# Designing a minibinder against PemK

How does a small protein grip a surface where oily and charged groups lie side by side? The site on our target, the growth inhibitor PemK from Gammaproteobacteria, mixes leucines and valines with arginines and acidic residues. A binder must cover the hydrophobic patches without stranding the charges away from water.

Target sequence: MEDVPDALPGALPGALPSPGDIVWCHFPNANPKDKTMKERPALVLSVMDETDPPRLRVAYGTTQKPRPVGRGQFLISRPAHLLQAGLADETRFSLTNVVVLDYTEHWFYPAPLAGGLRAATPKMGVLPAECMKDLERAAGEARLIPKK

Starting design: MSEEEIRKILLEKAEKFIDENAEYLKEKFGADKKAVVEKLFTMFGGTALDAVLYKENEDGNEDKVAYVTVYADPEDVEDANIMLSYHPPEPKR

A model of the two together, with the target as the first chain:
């Protein structure tokens, strides 16, 4: 207790998210001229807990025009699934839009809750087990295969 | 199959992909160099390995820019999948 861990400025305290968690994070603009600050839900695919700060590999979701669902994408749409994932609206995740981010307050923010409230951590919920086949299909569709 | 045999197969696939797609990776990420992270990890319930791609910046230093992840069902490692992920620089204050 006497020693504070050697955390970099902006490091998040508390437990790391796990693979399968849905988290609230910053979405970097693809166009460097676009200065808009965007935040999106993201599905945690893997966790790199041996770095300081730790890193998360995430697939971003979007609630804007979530249909139709394209190659390498899947949709969470059923109300029970949305509740478990901590999502307010139908959300499409893309396995072709994957990033590795430092688990710091620069990238991950307290999750939004109903009534304008915020959670203590970035975690929104978890990917429902019923959605795992869709995730695996989308990941397979997004895979990069060498020609021939 | 042993962990070492799995690592060898995934490593060969990562290196082949990077060699065969070097121009694409340079165009997309500016990637000049690679290094393999030899520790296997779990992704999608299977076994995975990362190759980290680096760009030489104007200072002569090397910045991480992307990951080539090779992952497979441990019962079928020859049918491995490849995923790219971007490593953005941390925003400055």
């Amino acid at each position: 207790m006497e020693d504070v861990p050697d955390a970099l400025p902006g490091a998040l305290p508390g437990a790391l998210p796990s693979p399968g968690d849905i988290v609230w994070c910053h979405f970097p603009n693809a166009n460097p001229k676009d200065k808009t600050m965007k935040e999106r839900p993201a599905l945690v695919l893997s966790v790199m807990d041996e770095t300081d700060p730790p890193r998360l590999r995430v697939a971003y979701g979007t609630t804007q025009k979530p249909r139709p669902v394209g190659r390498g994408q899947f949709l969470i749409s059923r109300p029970a699934h949305l509740l478990q994932a901590g999502l307010a609206d139908e959300t499409r995740f893309s396995l072709t839009n994957v990033v590795v981010l430092d688990y710091t307050e620069h990238w991950f923010y307290p999750a939004p809750l109903a009534g304008g409230l915020r959670a203590a951590t970035p975690k929104m919920g978890v990917l429902p087990a019923e959605c795992m086949k869709d995730l695996e299909r989308a990941a397979g569709e997004a895979r990069l295969i060498p020609k021939k | 199959m042993s962990e070492e045999e799995i690592r060898k197969i995934l490593l060969e696939k990562a290196e082949k992909f990077i060699d065969e797609n070097a121009e694409y990776l340079k165009e997309k990420f500016g990637a000049d160099k690679k290094a393999v992270v030899e520790k296997l990890f779990t992704m999608f319930g299977g076994t995975a390995l990362d190759a980290v791609l680096y760009k030489e910046n104007e200072d002569g230093n090397e910045d991480k820019v992307a990951y080539v992840t090779v992952y497979a069902d441990p019962e079928d490692v020859e049918d491995a999948n490849i995923m790219l992920s971007y490593h953005p620089p941390e925003p400055k204050r």

This 93-residue minibinder pairs its strand 5 with the target's backbone, while neighboring strands and loops supply side chains. Each mutant makes one replacement in the working design, the best so far. All structures and outcomes here are predicted by computer, and none has been measured.

## 1. What does L84Y do on strand 5?

It is predicted to diminish binding greatly. Tyrosine rests against the target's L144, as leucine does, but the binder's neighboring M83 loses the target's L45. The larger, more rigid ring may keep the strand from seating properly. We keep leucine.

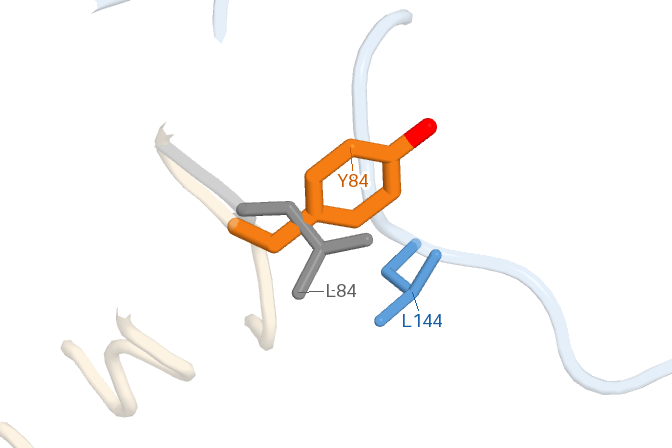
L84Y beside the target's L144, with the old side chain gray, the new one orange and target residues blue. In every panel, a dashed line is a polar contact in that particular model; a bond that most other predictions lack is treated as absent in the text.

## 2. How does D50A fare on strand 3?

Predicted binding falls sharply. The binder's aspartate forms a salt bridge with the target's R57, whereas the alanine mutant cannot be placed reliably on the target at all. Alanine offers the arginine no charge, which suggests that this pairing anchors the complex. D50 stays.

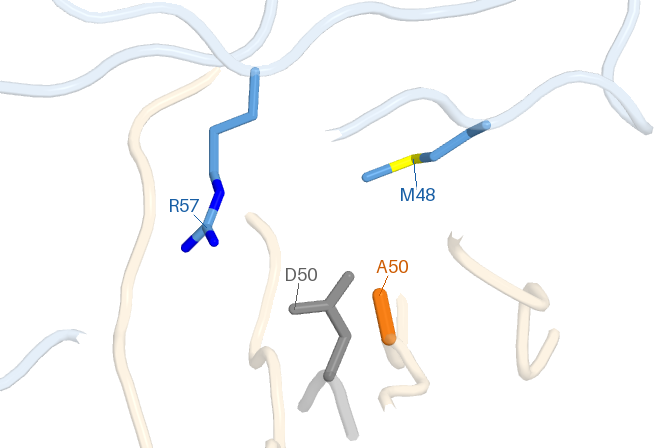
D50A with the target's M48 and R57.

## 3. What follows from F41L on strand 2?

This replacement is expected to diminish binding severely. Phenylalanine lies against the target's S46; with leucine, the binder shifts, and position 41 meets the target's P19 and pairs with the backbone of V47. The binder's T42 and M43 gain contacts, but its F17 and I82 lose their hold on the target's L144. The ring may help set the binder's position, and we retain it.

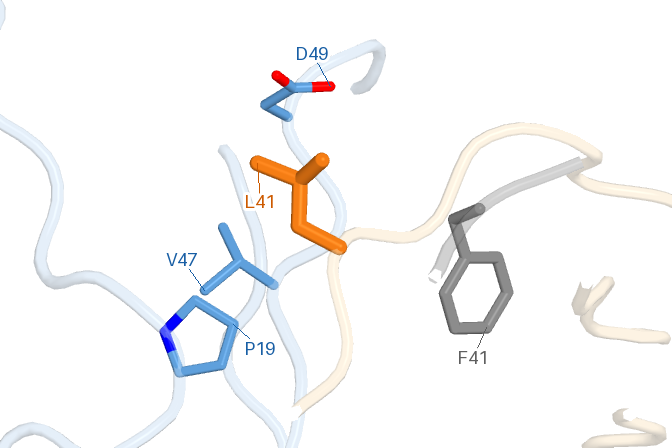
F41L with the target's P19, V47 and D49, the old binder laid onto the new pose.

## 4. Does M83I matter on strand 5?

Predicted binding is essentially unchanged. The binder's methionine nestles against the target's L45 and V98, while the shorter isoleucine only grazes L95 and V98. Close packing here seems dispensable, at least with another hydrophobic residue in place. Without a gain, M83 remains.

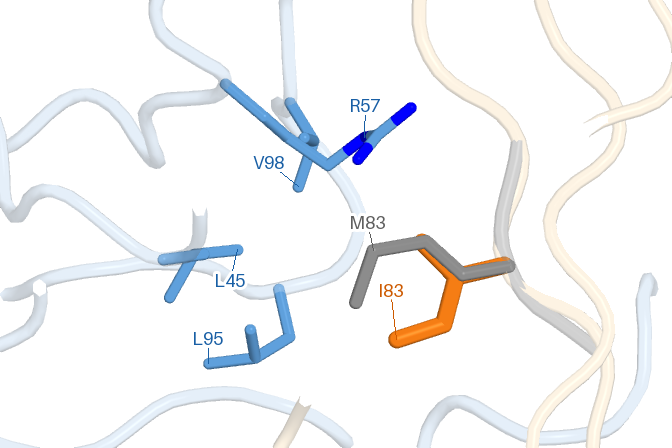
M83I among the target's L45, R57, L95 and V98.

## 5. What about D50L on strand 3?

A large loss of binding is predicted. The salt bridge to the target's R57 is no longer possible, and no dependable arrangement of the complex emerges. Leucine is nearer to aspartate in shape than alanine is, so filling the space apparently cannot substitute for charge. We keep aspartate.

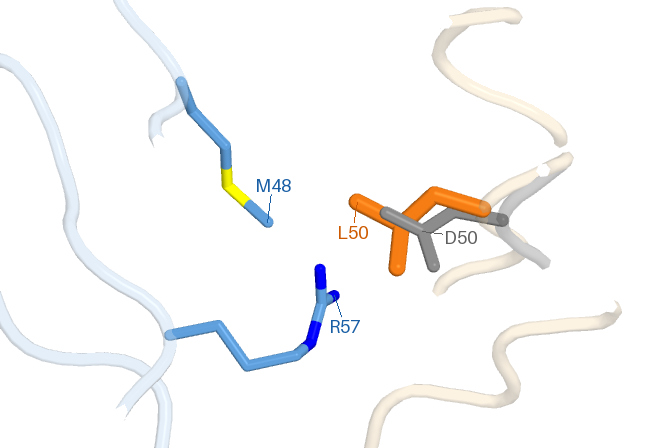
D50L with the target's M48 and R57, the mutant laid onto the earlier design's pose.

## 6. Where does F41I on strand 2 take us?

It is predicted to diminish binding, though less than F41L. Again the binder moves, and position 41 trades the target's S46 for P19 and the V47 backbone. The binder's K39 loses its salt bridge to the target's E50, and its N81 loses a hydrogen bond to R143. Both aliphatic replacements displace the binder, suggesting that the flat ring matters beyond its hydrophobicity. F41 stays.

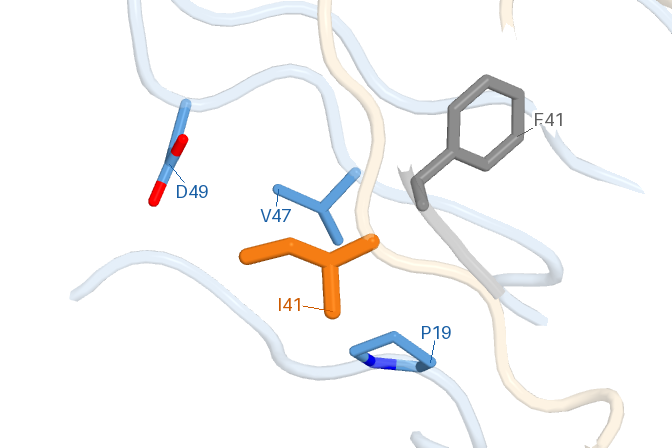
F41I with the target's P19, V47 and D49, the old binder laid onto the new pose.

## 7. What is the effect of Y67N on strand 4?

Binding is expected to stay about level. The binder's tyrosine covers the target's M48 and V100 and hydrogen-bonds to R55, whereas the small asparagine merely brushes R57 and V100. The binder's H87 gains contact with V100, but its I82 lets go of L144. The contacts do not readily explain why these losses cost so little. Tyrosine is retained.

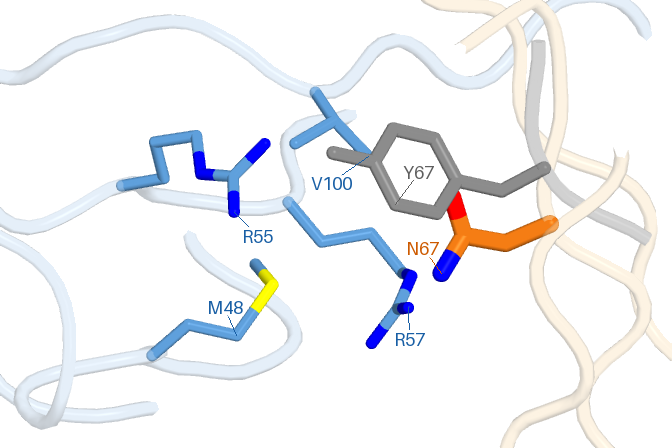
Y67N among the target's M48, R55, R57 and V100.

## 8. How does D50E compare on strand 3?

This mutant is predicted to diminish binding, though less than the uncharged replacements. Glutamate preserves the salt bridge to the target's R57, yet the binder's F41 leaves the target's S46 and its I82 leaves L144. Charge seems to keep the complex together, while the extra methylene may spoil the spacing. Aspartate stays.

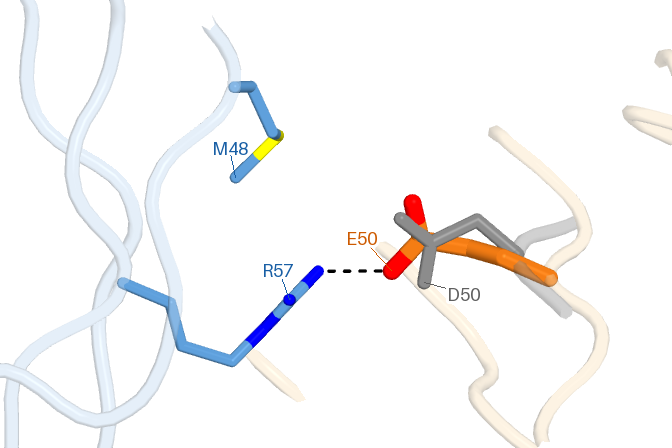
D50E with the target's M48 and R57.

## 9. What happens with M43L on strand 2?

It is predicted to boost binding. The binder's methionine lies against the target's polar S46, whereas leucine settles against L45. That is plausibly a better hydrophobic match, and leucine also has less flexibility to surrender on binding. M43L enters the working design.

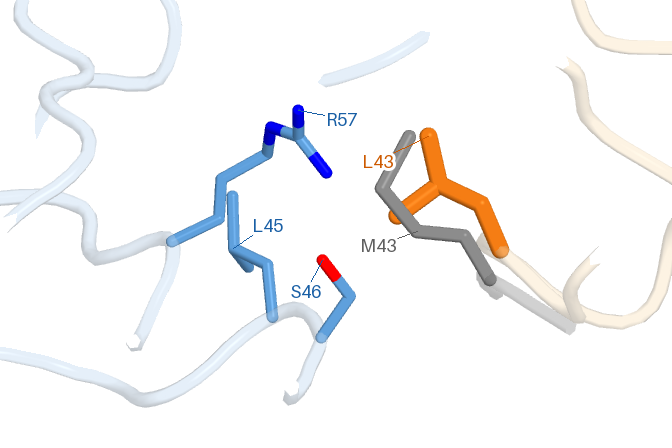
M43L beside the target's L45, S46 and R57.

## 10. What does E20M do in helix 1?

Modelled binding diminishes. The binder's glutamate only skims the target's K147, and methionine finds no lasting partner. Losing a loose attraction between opposite charges could be responsible, though so faint a contact is thin evidence. We keep E20.

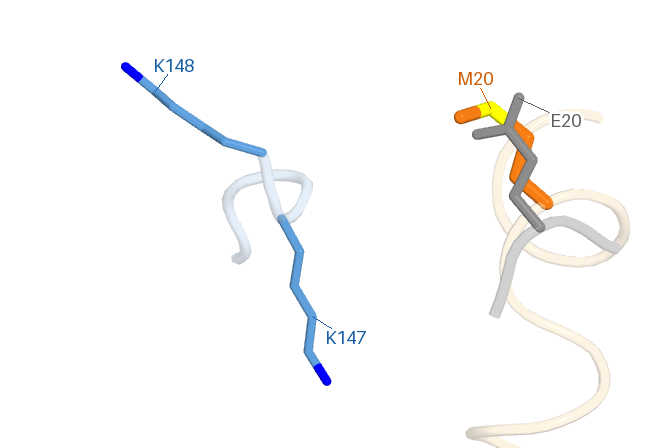
E20M near the target's K147 and K148.

## 11. How does N81E fare on strand 5?

The replacement is predicted to diminish binding sharply. The binder's asparagine lies along the target's R143 and hydrogen-bonds to it. Glutamate stays alongside and forms a salt bridge, and the binder's F17 even gains the target's I145. These contacts do not explain the loss, although stripping water from a charge can cost more than a salt bridge repays. N81 remains.

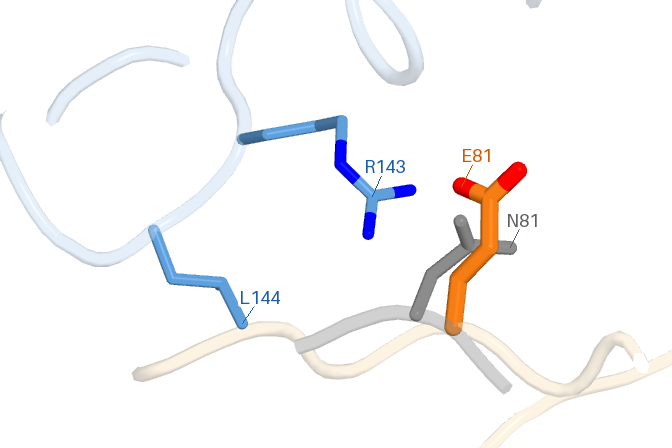
N81E with the target's R143 and L144.

## 12. What follows from K64I on strand 4?

Here a boost in binding is predicted. The binder's lysine presses against the target's R55, placing like charges together, while neutral isoleucine hardly reaches it. Relief of that repulsion is the likely benefit. Elsewhere, the binder's F17 gains the target's P146 and its I82 loses side-chain contact with L144. K64I joins M43L in the working design.

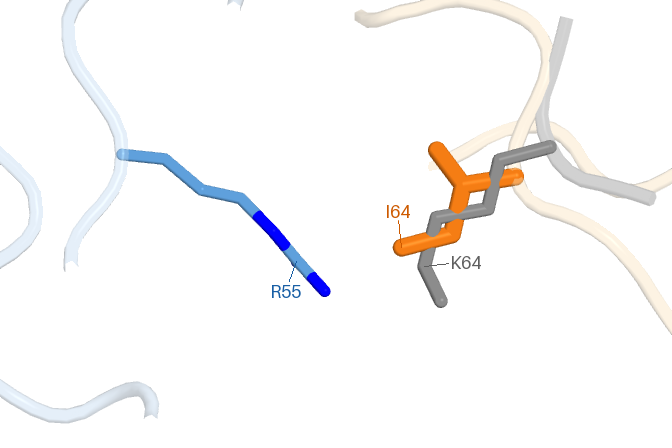
K64I beside the target's R55.

## 13. Where does D50W on strand 3 lead?

Binding is expected to diminish drastically. Tryptophan removes the salt bridge to the target's R57 and leaves the binder's placement uncertain. An aromatic ring can attract an arginine, but here it fares like alanine and leucine, again pointing to a need for negative charge. D50 is kept.

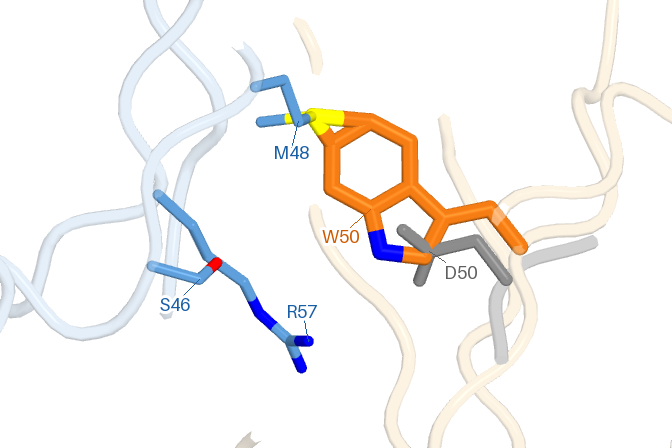
D50W with the target's S46, M48 and R57.

## 14. Does K34F matter on strand 1?

It is predicted to boost binding. Neither lysine nor phenylalanine makes sustained contact with the target, and the binder's F17 actually loses the target's P146, so the interface offers no explanation. Phenylalanine favors strands and might steady the binder's own fold, but that is conjecture. We carry K34F forward.

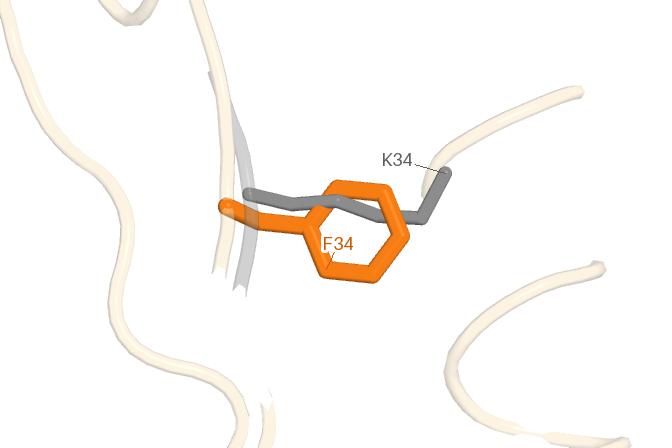
K34F, with no target residue close enough to be drawn.

## 15. What is the effect of R93K at the C-terminus?

The prediction is for no appreciable change in binding. The binder's arginine glances off the target's E105, and lysine touches H106 just as lightly. A salt bridge appears between the binder's D79 and the target's K147, without evident benefit. This loop end seems indifferent to which positive residue it carries, and R93 stays.

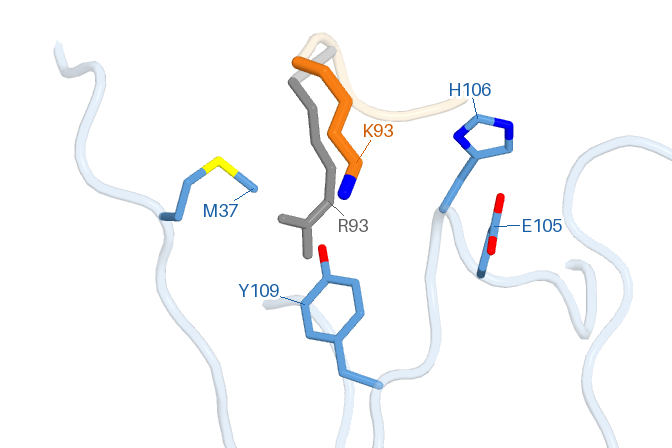
R93K near the target's M37, E105, H106 and Y109.

## 16. What happens with Y71H on strand 4?

Predicted binding drops steeply. The binder's tyrosine scarcely contacts the target's A139, while histidine leans on I145 in a shifted complex. The binder's L40 gains the target's S46 and M48, but its F17 loses L144, its F41 loses S46, and its Y67 loses the hydrogen bond to R55. Tyrosine may support the binder's shape in a way the smaller, more polar ring cannot. We keep Y71.

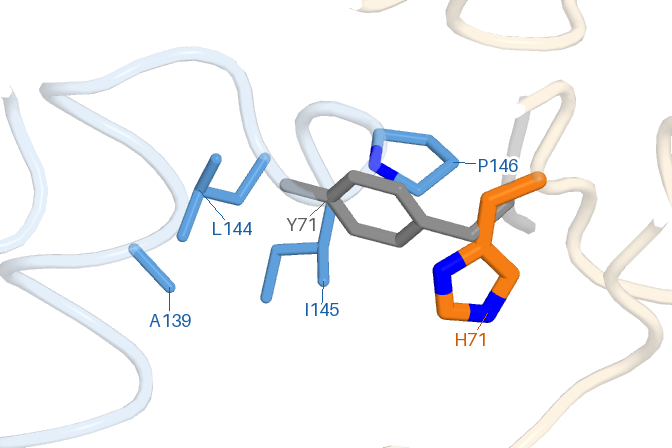
Y71H among the target's A139, L144, I145 and P146.

## Which design comes out ahead?

The best design combines M43L, K64I and K34F. It is predicted to bind far better than the starting design, and its interface is modelled with confidence.

Final design: MSEEEIRKILLEKAEKFIDENAEYLKEKFGADKFAVVEKLFTLFGGTALDAVLYKENEDGNEDIVAYVTVYADPEDVEDANIMLSYHPPEPKR

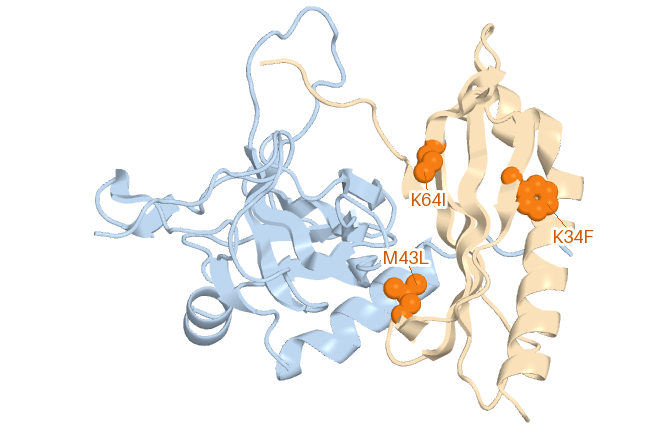
The whole final complex, with the target pale blue, the binder pale orange and side chains that differ from the start shown as orange spheres.

## What does PemK want from a binder?

The predictions favor a strand that pairs with the target's backbone, here through the binder's Y86 at V98 and V100 and its I82 at L144. Around it, the binder's F44 covers the target's L45, L135 and A139, and its P88 and P91 lie against W107, although none of these binder positions is varied here.

The clearest preference is for a short acidic side chain, the binder's D50, opposite the target's R57. The other arginines differ: neutral asparagine at binder position 81 suits R143, and uncharged isoleucine at 64 suits R55. For packing, the binder does best with phenylalanine at 41, leucine at 43 against the target's L45, and leucine at 84 against L144. Its Y71, E20 and F34 are favored despite little or no target contact, while positions 67, 83 and 93 tolerate the replacements tried.

The predictions argue against neutralizing or lengthening the binder's D50, exchanging its F41 ring for a branched chain, enlarging its L84 to tyrosine, or placing lysine beside the target's R55. They also caution against assuming that an added salt bridge, such as glutamate's at binder position 81, will help.